Interviewer: The target is a putative bacterial pre-16S rRNA nuclease, possibly one domain of it: MTVIIALDVGDRRIGVAASDPTGLLASPVGAIIRTDLAATLDGISSVVRDRSATSILVGVPLGLQGEATKRSEDIRLLATRIGAHTGLPMVFRDERNTSQDASRMATAVDLAGGHVDALGDGSATGRRARLRPIPSAREREARRRRIDALAATVLLQAYLDERRRLEDALTDALDDRTGDN

The starting minibinder is: DDDDEEEERELMKLMREYRRALRRAARNSKISPEKVIKQFKEFFFFFFDFFEDDDFFDDDFFDKFFKR

A model of the two together, with the target as the first chain:
């Protein structure tokens, strides 16, 4: 059983996600505020201990053609420190731009994004007066931290799925080679 | 306001990517449909914690989201 912690490193915050013990599903944990290096490393170590993590995944934002950037190099340097501090192996995942905007799912997400109140109780449309108040600065910051954790979750989930797909493809290729199929 | 619009776009992107990844995991890993729905609900409500008492996002909503 392996627990992987994923880190989505930003300038001010690091989003954190963890896999379940089976290594199949990713869930959000939270975000670490980058006050300074020592606090950052302590925060990551706390998550590692709390989740009994065995490895750490770090997203690396490469250029559109896969080239290293100043940002990707800074993240790798931080990861070296994290690996030394935690004693865990570090795994990197390429975060290049991918095609997006699957509008077919937008209906359900539009409701989730607060686009239109779907009238869960079925009363008058004026019930929008009971929508969330205008977020305070503190509430906006909490939302940004939650988004960071969700981004780390998506990163980790995609990694788990890609590992499984590659392992399946390798097994298929070896079976062809050995004649076991 | 621009920050709110950017957050909404980022959230929609994350929701689409996570749903796709969960569907792939379910097809490939023999994860029960109930666990997949539960996992997506936890991801969803992690962001929208002020909706946890709202019946609009009940089990029927998420069941329909994952059924054909």
């Amino acid at each position: 059983m392996t627990v992987i912690i994923a880190l989505d490193v930003g300038d001010r915050r690091i989003g954190v996600a963890a896999s379940d013990p089976t290594g199949l599903l990713a869930s959000p944990v939270g975000a670490i505020i980058r006050t300074d290096l020592a606090a950052t490393l302590d925060g990551i170590s706390s998550v590692v201990r709390d989740r009994s993590a065995t490895s750490i995944l770090v997203g690396v934002p490469l250029g559109l053609q896969g080239e290293a950037t100043k940002r990707s190099e800074d993240i790798r340097l931080l990861a070296t420190r994290i690996g030394a501090h935690t004693g865990l192996p570090m795994v990197f995942r390429d975060e290049r731009n991918t095609s997006q905007d699957a509008s077919r799912m937008a209906t359900a997400v539009d409701l989730a994004g607060g686009h239109v109140d779907a009238l869960g109780d079925g009363s008058a449309t004026g019930r929008r007066a009971r929508l969330r108040p205008i977020p305070s600065a503190r509430e906006r910051e909490a939302r940004r931290r939650r988004i960071d954790a969700l981004a780390a979750t998506v990163l980790l989930q995609a990694y788990l799925d890609e590992r499984r797909r590659l392992e399946d493809a390798l097994t298929d290729a070896l079976d062809d080679r050995t004649g076991d199929n | 306001d621009d920050d709110d619009e950017e957050e909404e776009r980022e959230l929609m992107k994350l929701m689409r990517e996570y749903r796709r990844a969960l569907r792939r995991a379910a097809r490939n890993s023999k994860i029960s449909p109930e666990k997949v729905i539960k996992q997506f609900k936890e991801f969803f409500f992690f962001f929208f914690d002020f909706f946890e008492d709202d019946d609009f996002f009940d089990d029927d909503f998420f069941d329909k989201f994952f059924k054909r």

Designer: All structures and binding changes here are computed predictions, not measurements.

Interviewer: What comes of changing the binder's Met12 to Leu and Ala25 to Leu?

Designer: Predicted binding is much stronger, and this becomes the incumbent. Both sit in the first helix. Position 12 has no steady target contact either way. Ala25 grazes the target's Gln157 and Asp161, while the longer leucine also brushes the target's Leu24, Leu25 and Arg164. The binder shifts, bringing its Lys30 against target Arg164 and its Phe46 against target Val29. Extra nonpolar surface may help, but neither substitution can be credited alone.

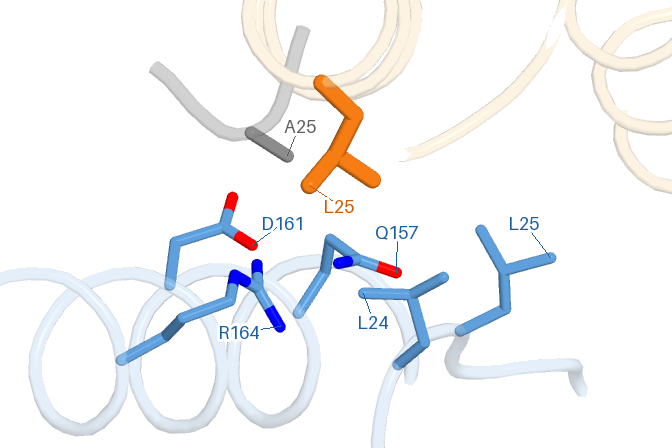
Ala25 to Leu near target Leu24, Leu25, Gln157, Asp161 and Arg164, with the old side chain gray, the new one orange and target residues blue. Throughout, dashed lines are the polar contacts of just the one model drawn; some don't hold up in repeat predictions, and the text doesn't count them.

Interviewer: And Phe46 to Leu with Phe51 to Met?

Designer: That ranks far lower. In the second helix, Phe46 lies against the target's Pro28, Val29, Arg146, Ala149 and Leu150. Leucine keeps only Pro28 and Arg146, suggesting that the site needs the broad ring. Met51, in the following loop, merely skims target Arg127 and Arg128.

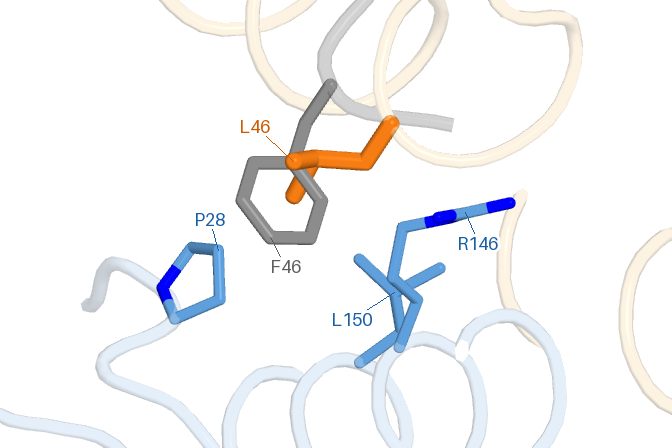
Phe46 to Leu, old binder overlaid on the new pose, with target Pro28, Arg146 and Leu150.

Interviewer: What about Gln39 to Leu and Phe50 to Trp?

Designer: Computed binding drops sharply. Gln39, in the second helix, hydrogen-bonds to target Ser27. Leucine packs against the target's Leu24 and Leu25 but cannot make that bond. Trp50 gives its loop new contacts with target Gly30 and Arg146, yet the binder's Phe43 loses target Leu150 and Thr153. Either loss could matter.

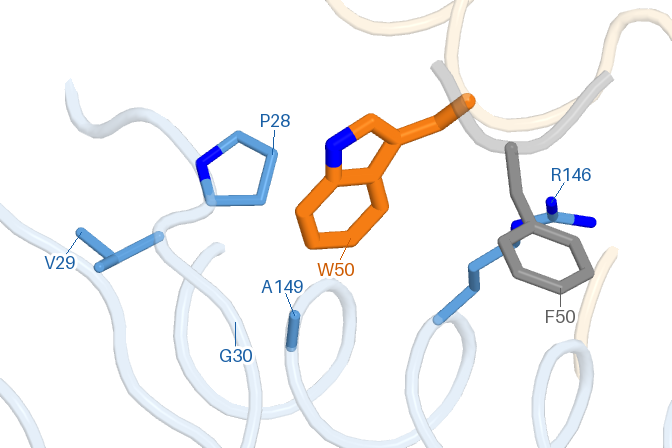
Phe50 to Trp, old binder overlaid on the new pose, with target Pro28, Val29, Gly30, Arg146 and Ala149.

Interviewer: How do Asp4 to Tyr and Glu7 to Phe fare?

Designer: The calculation strongly disfavors them. Early in the first helix, Asp4 forms a salt bridge with target Arg140, and Glu7 with target Arg143 and Arg144. The rings find packing, both reaching target Leu131, but that apparently cannot replace negative charge beside so many arginines.

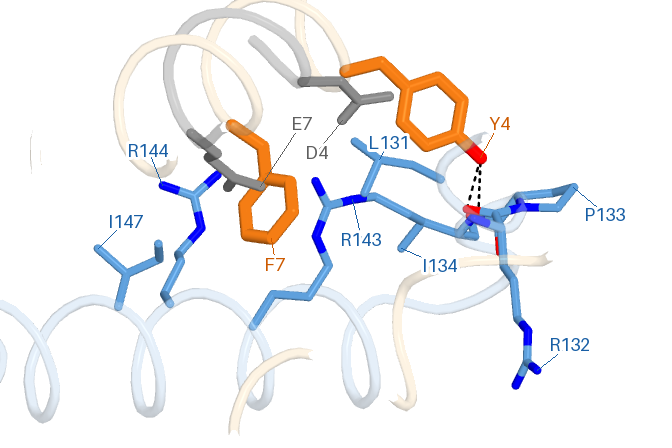
Asp4 to Tyr and Glu7 to Phe, with target Leu131, Ile134, Arg143, Arg144 and Ile147.

Interviewer: Next, Glu17 to Ala and Phe46 to Ile?

Designer: Predicted binding is much weaker. Ala17, in the first helix, retains the glutamate's contact with target Val154, but Ile46 holds only target Arg146. Shrinking Phe46 again looks costly, although both trials that do so include another substitution.

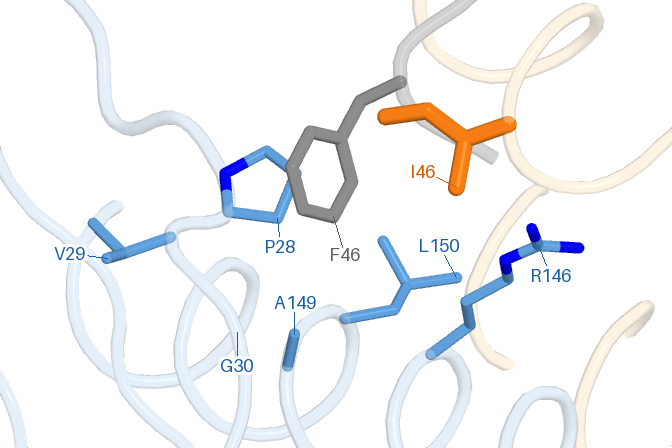
Phe46 to Ile, with target Pro28, Val29, Arg146, Ala149 and Leu150.

Interviewer: What happens with Ala21 to Ile and Phe51 to Tyr?

Designer: The design ranks far lower, and no reliable binding arrangement emerges. Ala21, in the first helix, sits just within reach of target Gln157 and Asp161, while Phe51 has no steady partner. A branched side chain might crowd position 21, but that is conjecture.

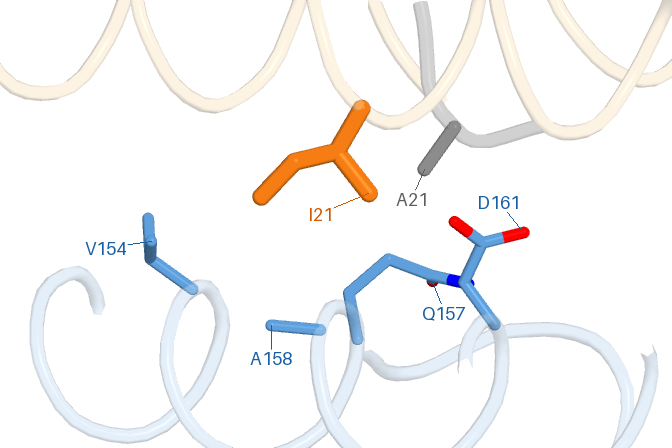
Ala21 to Ile, with target Val154, Gln157, Ala158 and Asp161.

Interviewer: And Glu8 to Leu alone?

Designer: Computed binding goes down. Glu8, in the first helix, has no steady contact, whereas leucine reaches target Val116 and Leu131. However, the binder moves and its Phe46 loses target Val29. That movement, or removing an acid near a basic surface, may outweigh the new packing.

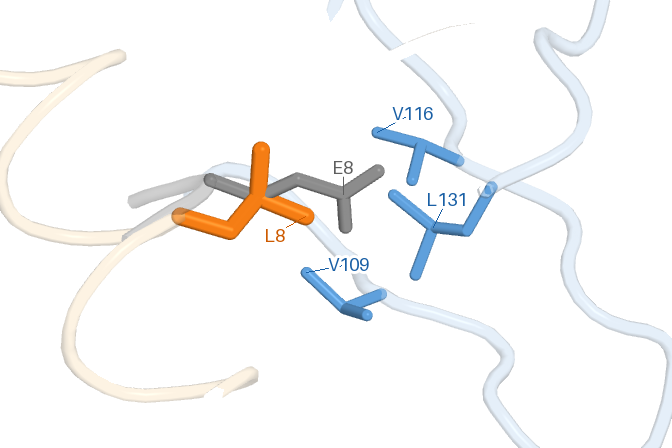
Glu8 to Leu, with target Val109, Val116 and Leu131.

Interviewer: What about Arg16 to Ser with Glu17 to Gln?

Designer: The rank is essentially unchanged, so the incumbent stays. Position 16 has no steady contact either way, and Gln17 rests on target Val154 as glutamate does. Neither charge seems essential.

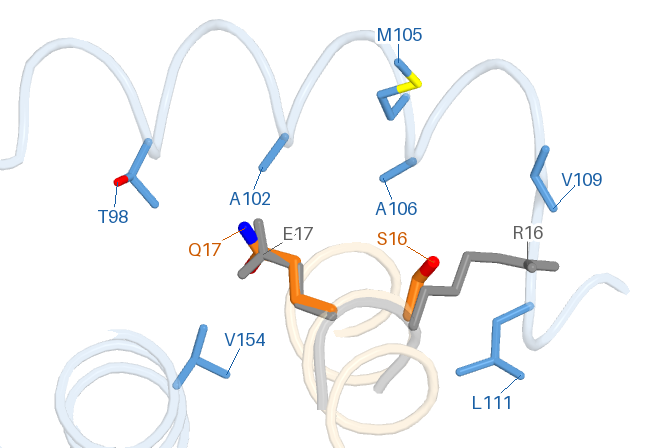
Arg16 to Ser and Glu17 to Gln, with target Ala102, Met105, Val109 and Val154.

Interviewer: How about Leu14 to Lys and Lys35 to His?

Designer: They are heavily disfavored by the calculation, which cannot place the binder with confidence. In the incumbent, first-helix Leu14 lies on target Leu150, Ala151 and Val154, and second-helix Lys35 on the target's Leu25. Putting a charge on Leu14's nonpolar patch is a plausible cause, though the histidine may contribute.

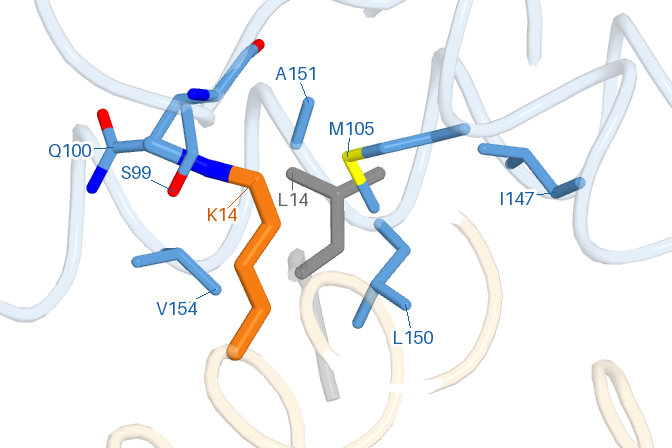
Leu14 to Lys, with target Ile147, Leu150, Ala151 and Val154.

Interviewer: And Arg16 to Pro with Gln39 to Lys?

Designer: Predicted binding is far weaker, again without a dependable pose. Proline can disrupt the first helix even where the side chain touches nothing, and lysine cannot reproduce the amide that Gln39 offers target Ser27. These effects cannot be separated.

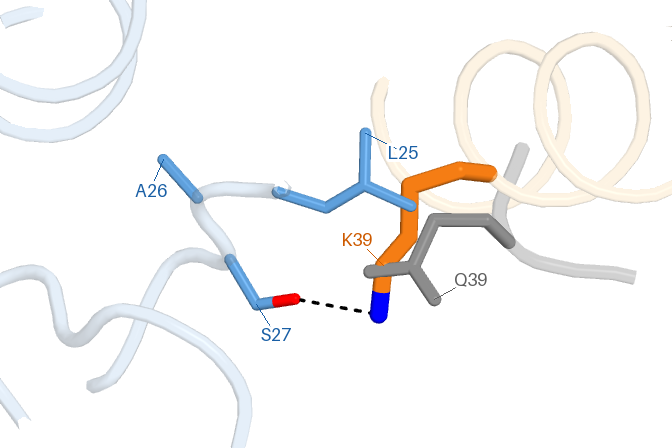
Gln39 to Lys, with target Leu25, Ala26 and Ser27.

Interviewer: What do Asp4 to Lys and Leu11 to Tyr do?

Designer: Computed binding falls a long way. Lys4 loses the salt bridge to target Arg140 and puts positive charge near an arginine-rich stretch. Tyr11, further along the helix, packs against target Leu150, which leucine only grazes, while the binder's Phe46 loses target Val29. Charge reversal is a likely contributor.

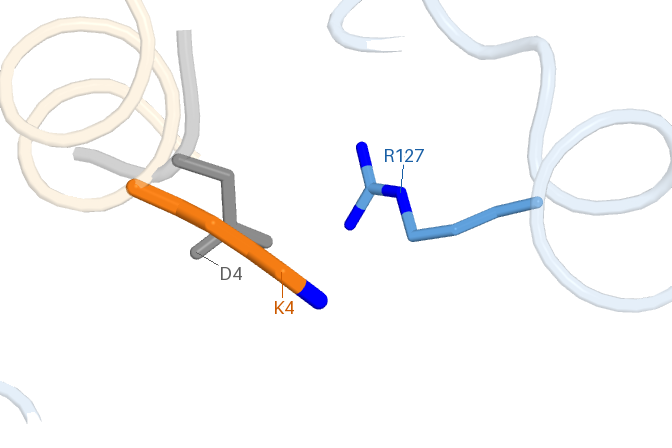
Asp4 to Lys, old binder overlaid on the new pose, with target Arg127.

Interviewer: Then Leu11 to Ile and Arg20 to Tyr?

Designer: This ranks about level, and the incumbent remains. Ile11 settles against target Ile147. Position 20, also in the first helix, loses target Met105, which the binder's Leu12 picks up. The exchanges may simply balance.

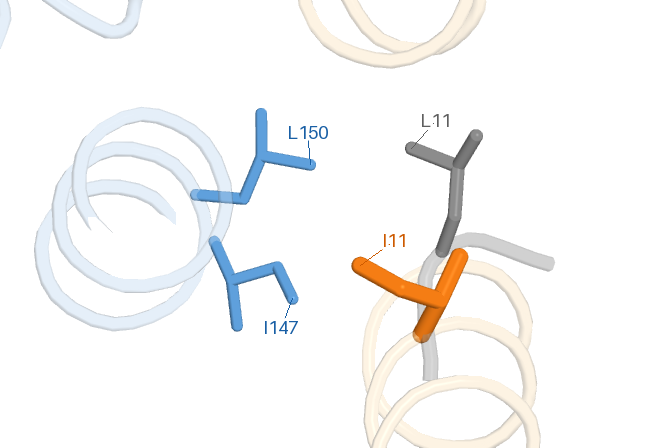
Leu11 to Ile, with target Ile147 and Leu150.

Interviewer: What about Phe47 to Ala?

Designer: Predicted binding hardly changes, and the substitution is not kept. Phe47, in the second helix, packs against target Arg143 and Ile147, while alanine only skims target Arg146 and Leu150. The shifted binder brings its Leu12 to target Met105 and its Phe61 to target Leu111, perhaps compensating. A ring at the interface can be dispensable.

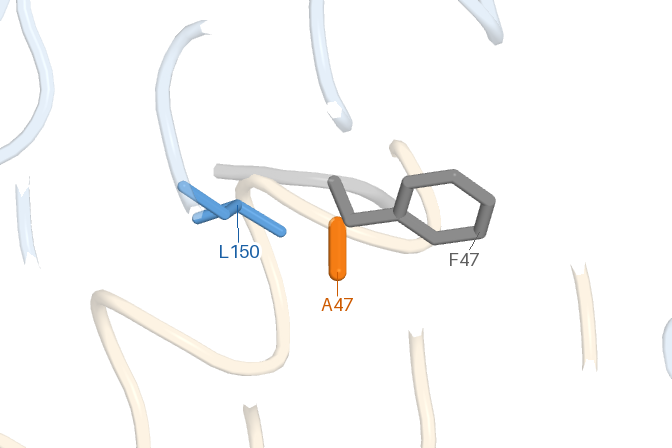
Phe47 to Ala, old binder overlaid on the new pose, with target Leu150.

Interviewer: And Phe43 to Leu?

Designer: It ranks far lower. A helical turn before Phe47, Phe43 covers target Leu150, Thr153 and Val154. Leucine keeps Leu150 and reaches Pro28 but loses the others, and the binder's Phe46 comes off Leu150. This substitution stands alone, so the ring itself appears important.

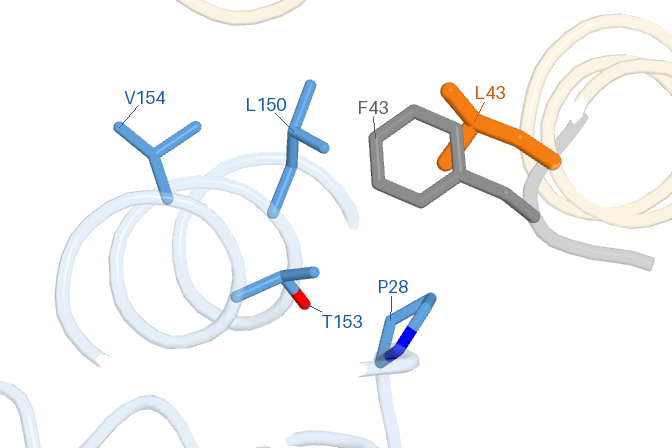
Phe43 to Leu, with target Pro28, Leu150, Thr153 and Val154.

Interviewer: How does Leu14 to Asn fare?

Designer: Computed binding goes down steeply. Asparagine keeps target Val154 but gives up Leu150 and Ala151. Together with the lysine trial, this suggests that the patch needs a hydrophobic partner.

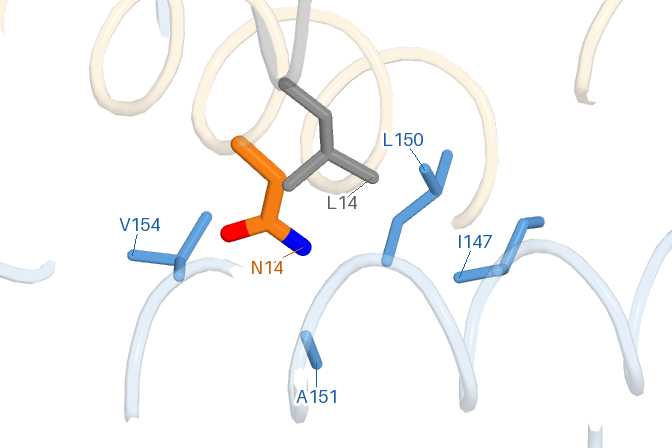
Leu14 to Asn, with target Ile147, Leu150, Ala151 and Val154.

Interviewer: What about Arg19 to His and Asp49 to Pro?

Designer: The calculation favors the pair, which joins the incumbent. Position 19, in the first helix, has no steady contact either way. Just after the second helix, Asp49 only grazes target Arg146, whereas proline packs against it. Proline may also stiffen the loop, though the histidine's share is unknown.

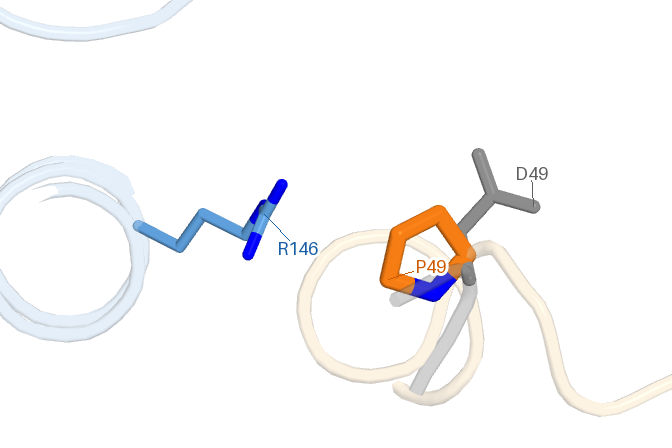
Asp49 to Pro, old binder overlaid on the new pose, with target Arg146.

Interviewer: And Val36 to Ala?

Designer: Predicted binding is stronger, making this the incumbent. Neither side chain contacts the target steadily, so contacts don't explain the gain. Alanine suits helices better than valine and might help the second helix settle as the pose shifts.

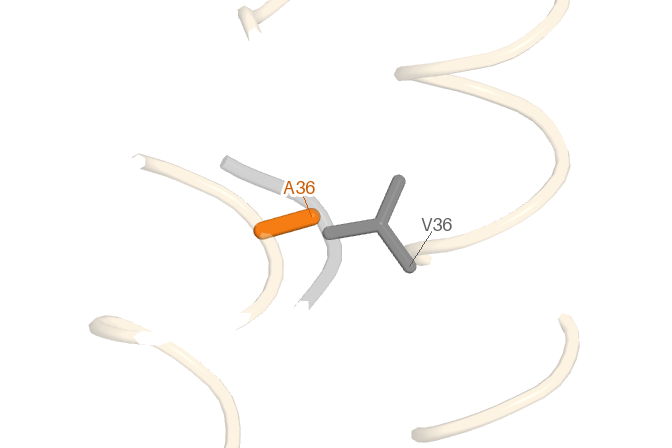
Val36 to Ala, with no target residue close enough to draw.

Interviewer: Which design is best overall?

Designer: The one combining Met12 to Leu, Arg19 to His, Ala25 to Leu, Val36 to Ala and Asp49 to Pro. It ranks far above the start and has a confidently predicted interface: DDDDEEEERELLKLMREYHRALRRLARNSKISPEKAIKQFKEFFFFFFPFFEDDDFFDDDFFDKFFKR

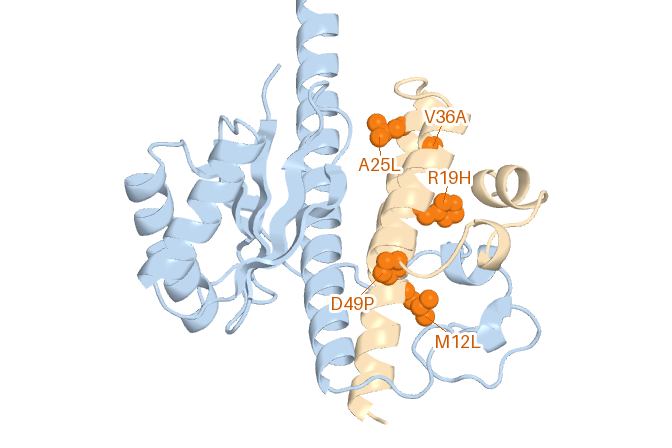
The final complex, target pale blue and binder pale orange, with side chains that differ from the start as orange spheres.

Interviewer: What does this target want from a binder?

Designer: The predictions favor hydrophobic cover for the target helix around Leu150 and Val154. The clearest evidence is for binder Leu14 and Phe43, with paired trials pointing to Phe46, which reaches across to target Pro28 and Val29. They also appear to favor acids at binder positions 4 and 7, facing target Arg140 and Arg143, and an amide at 39, hydrogen-bonding to the target's Ser27 and Ala26 backbone.

At the edges, the favored design has leucines at 12 and 25, histidine at 19, alanine at 36 and proline at 49, although only the alanine is tested alone. Binder positions 17 and 47 seem more forgiving.

The predictions argue against polar residues at 14, smaller side chains at 43 or 46, and probably proline within the first helix. They also disfavor trading the acids at 4, 7 and 8 for greasy side chains, even when those make new contacts.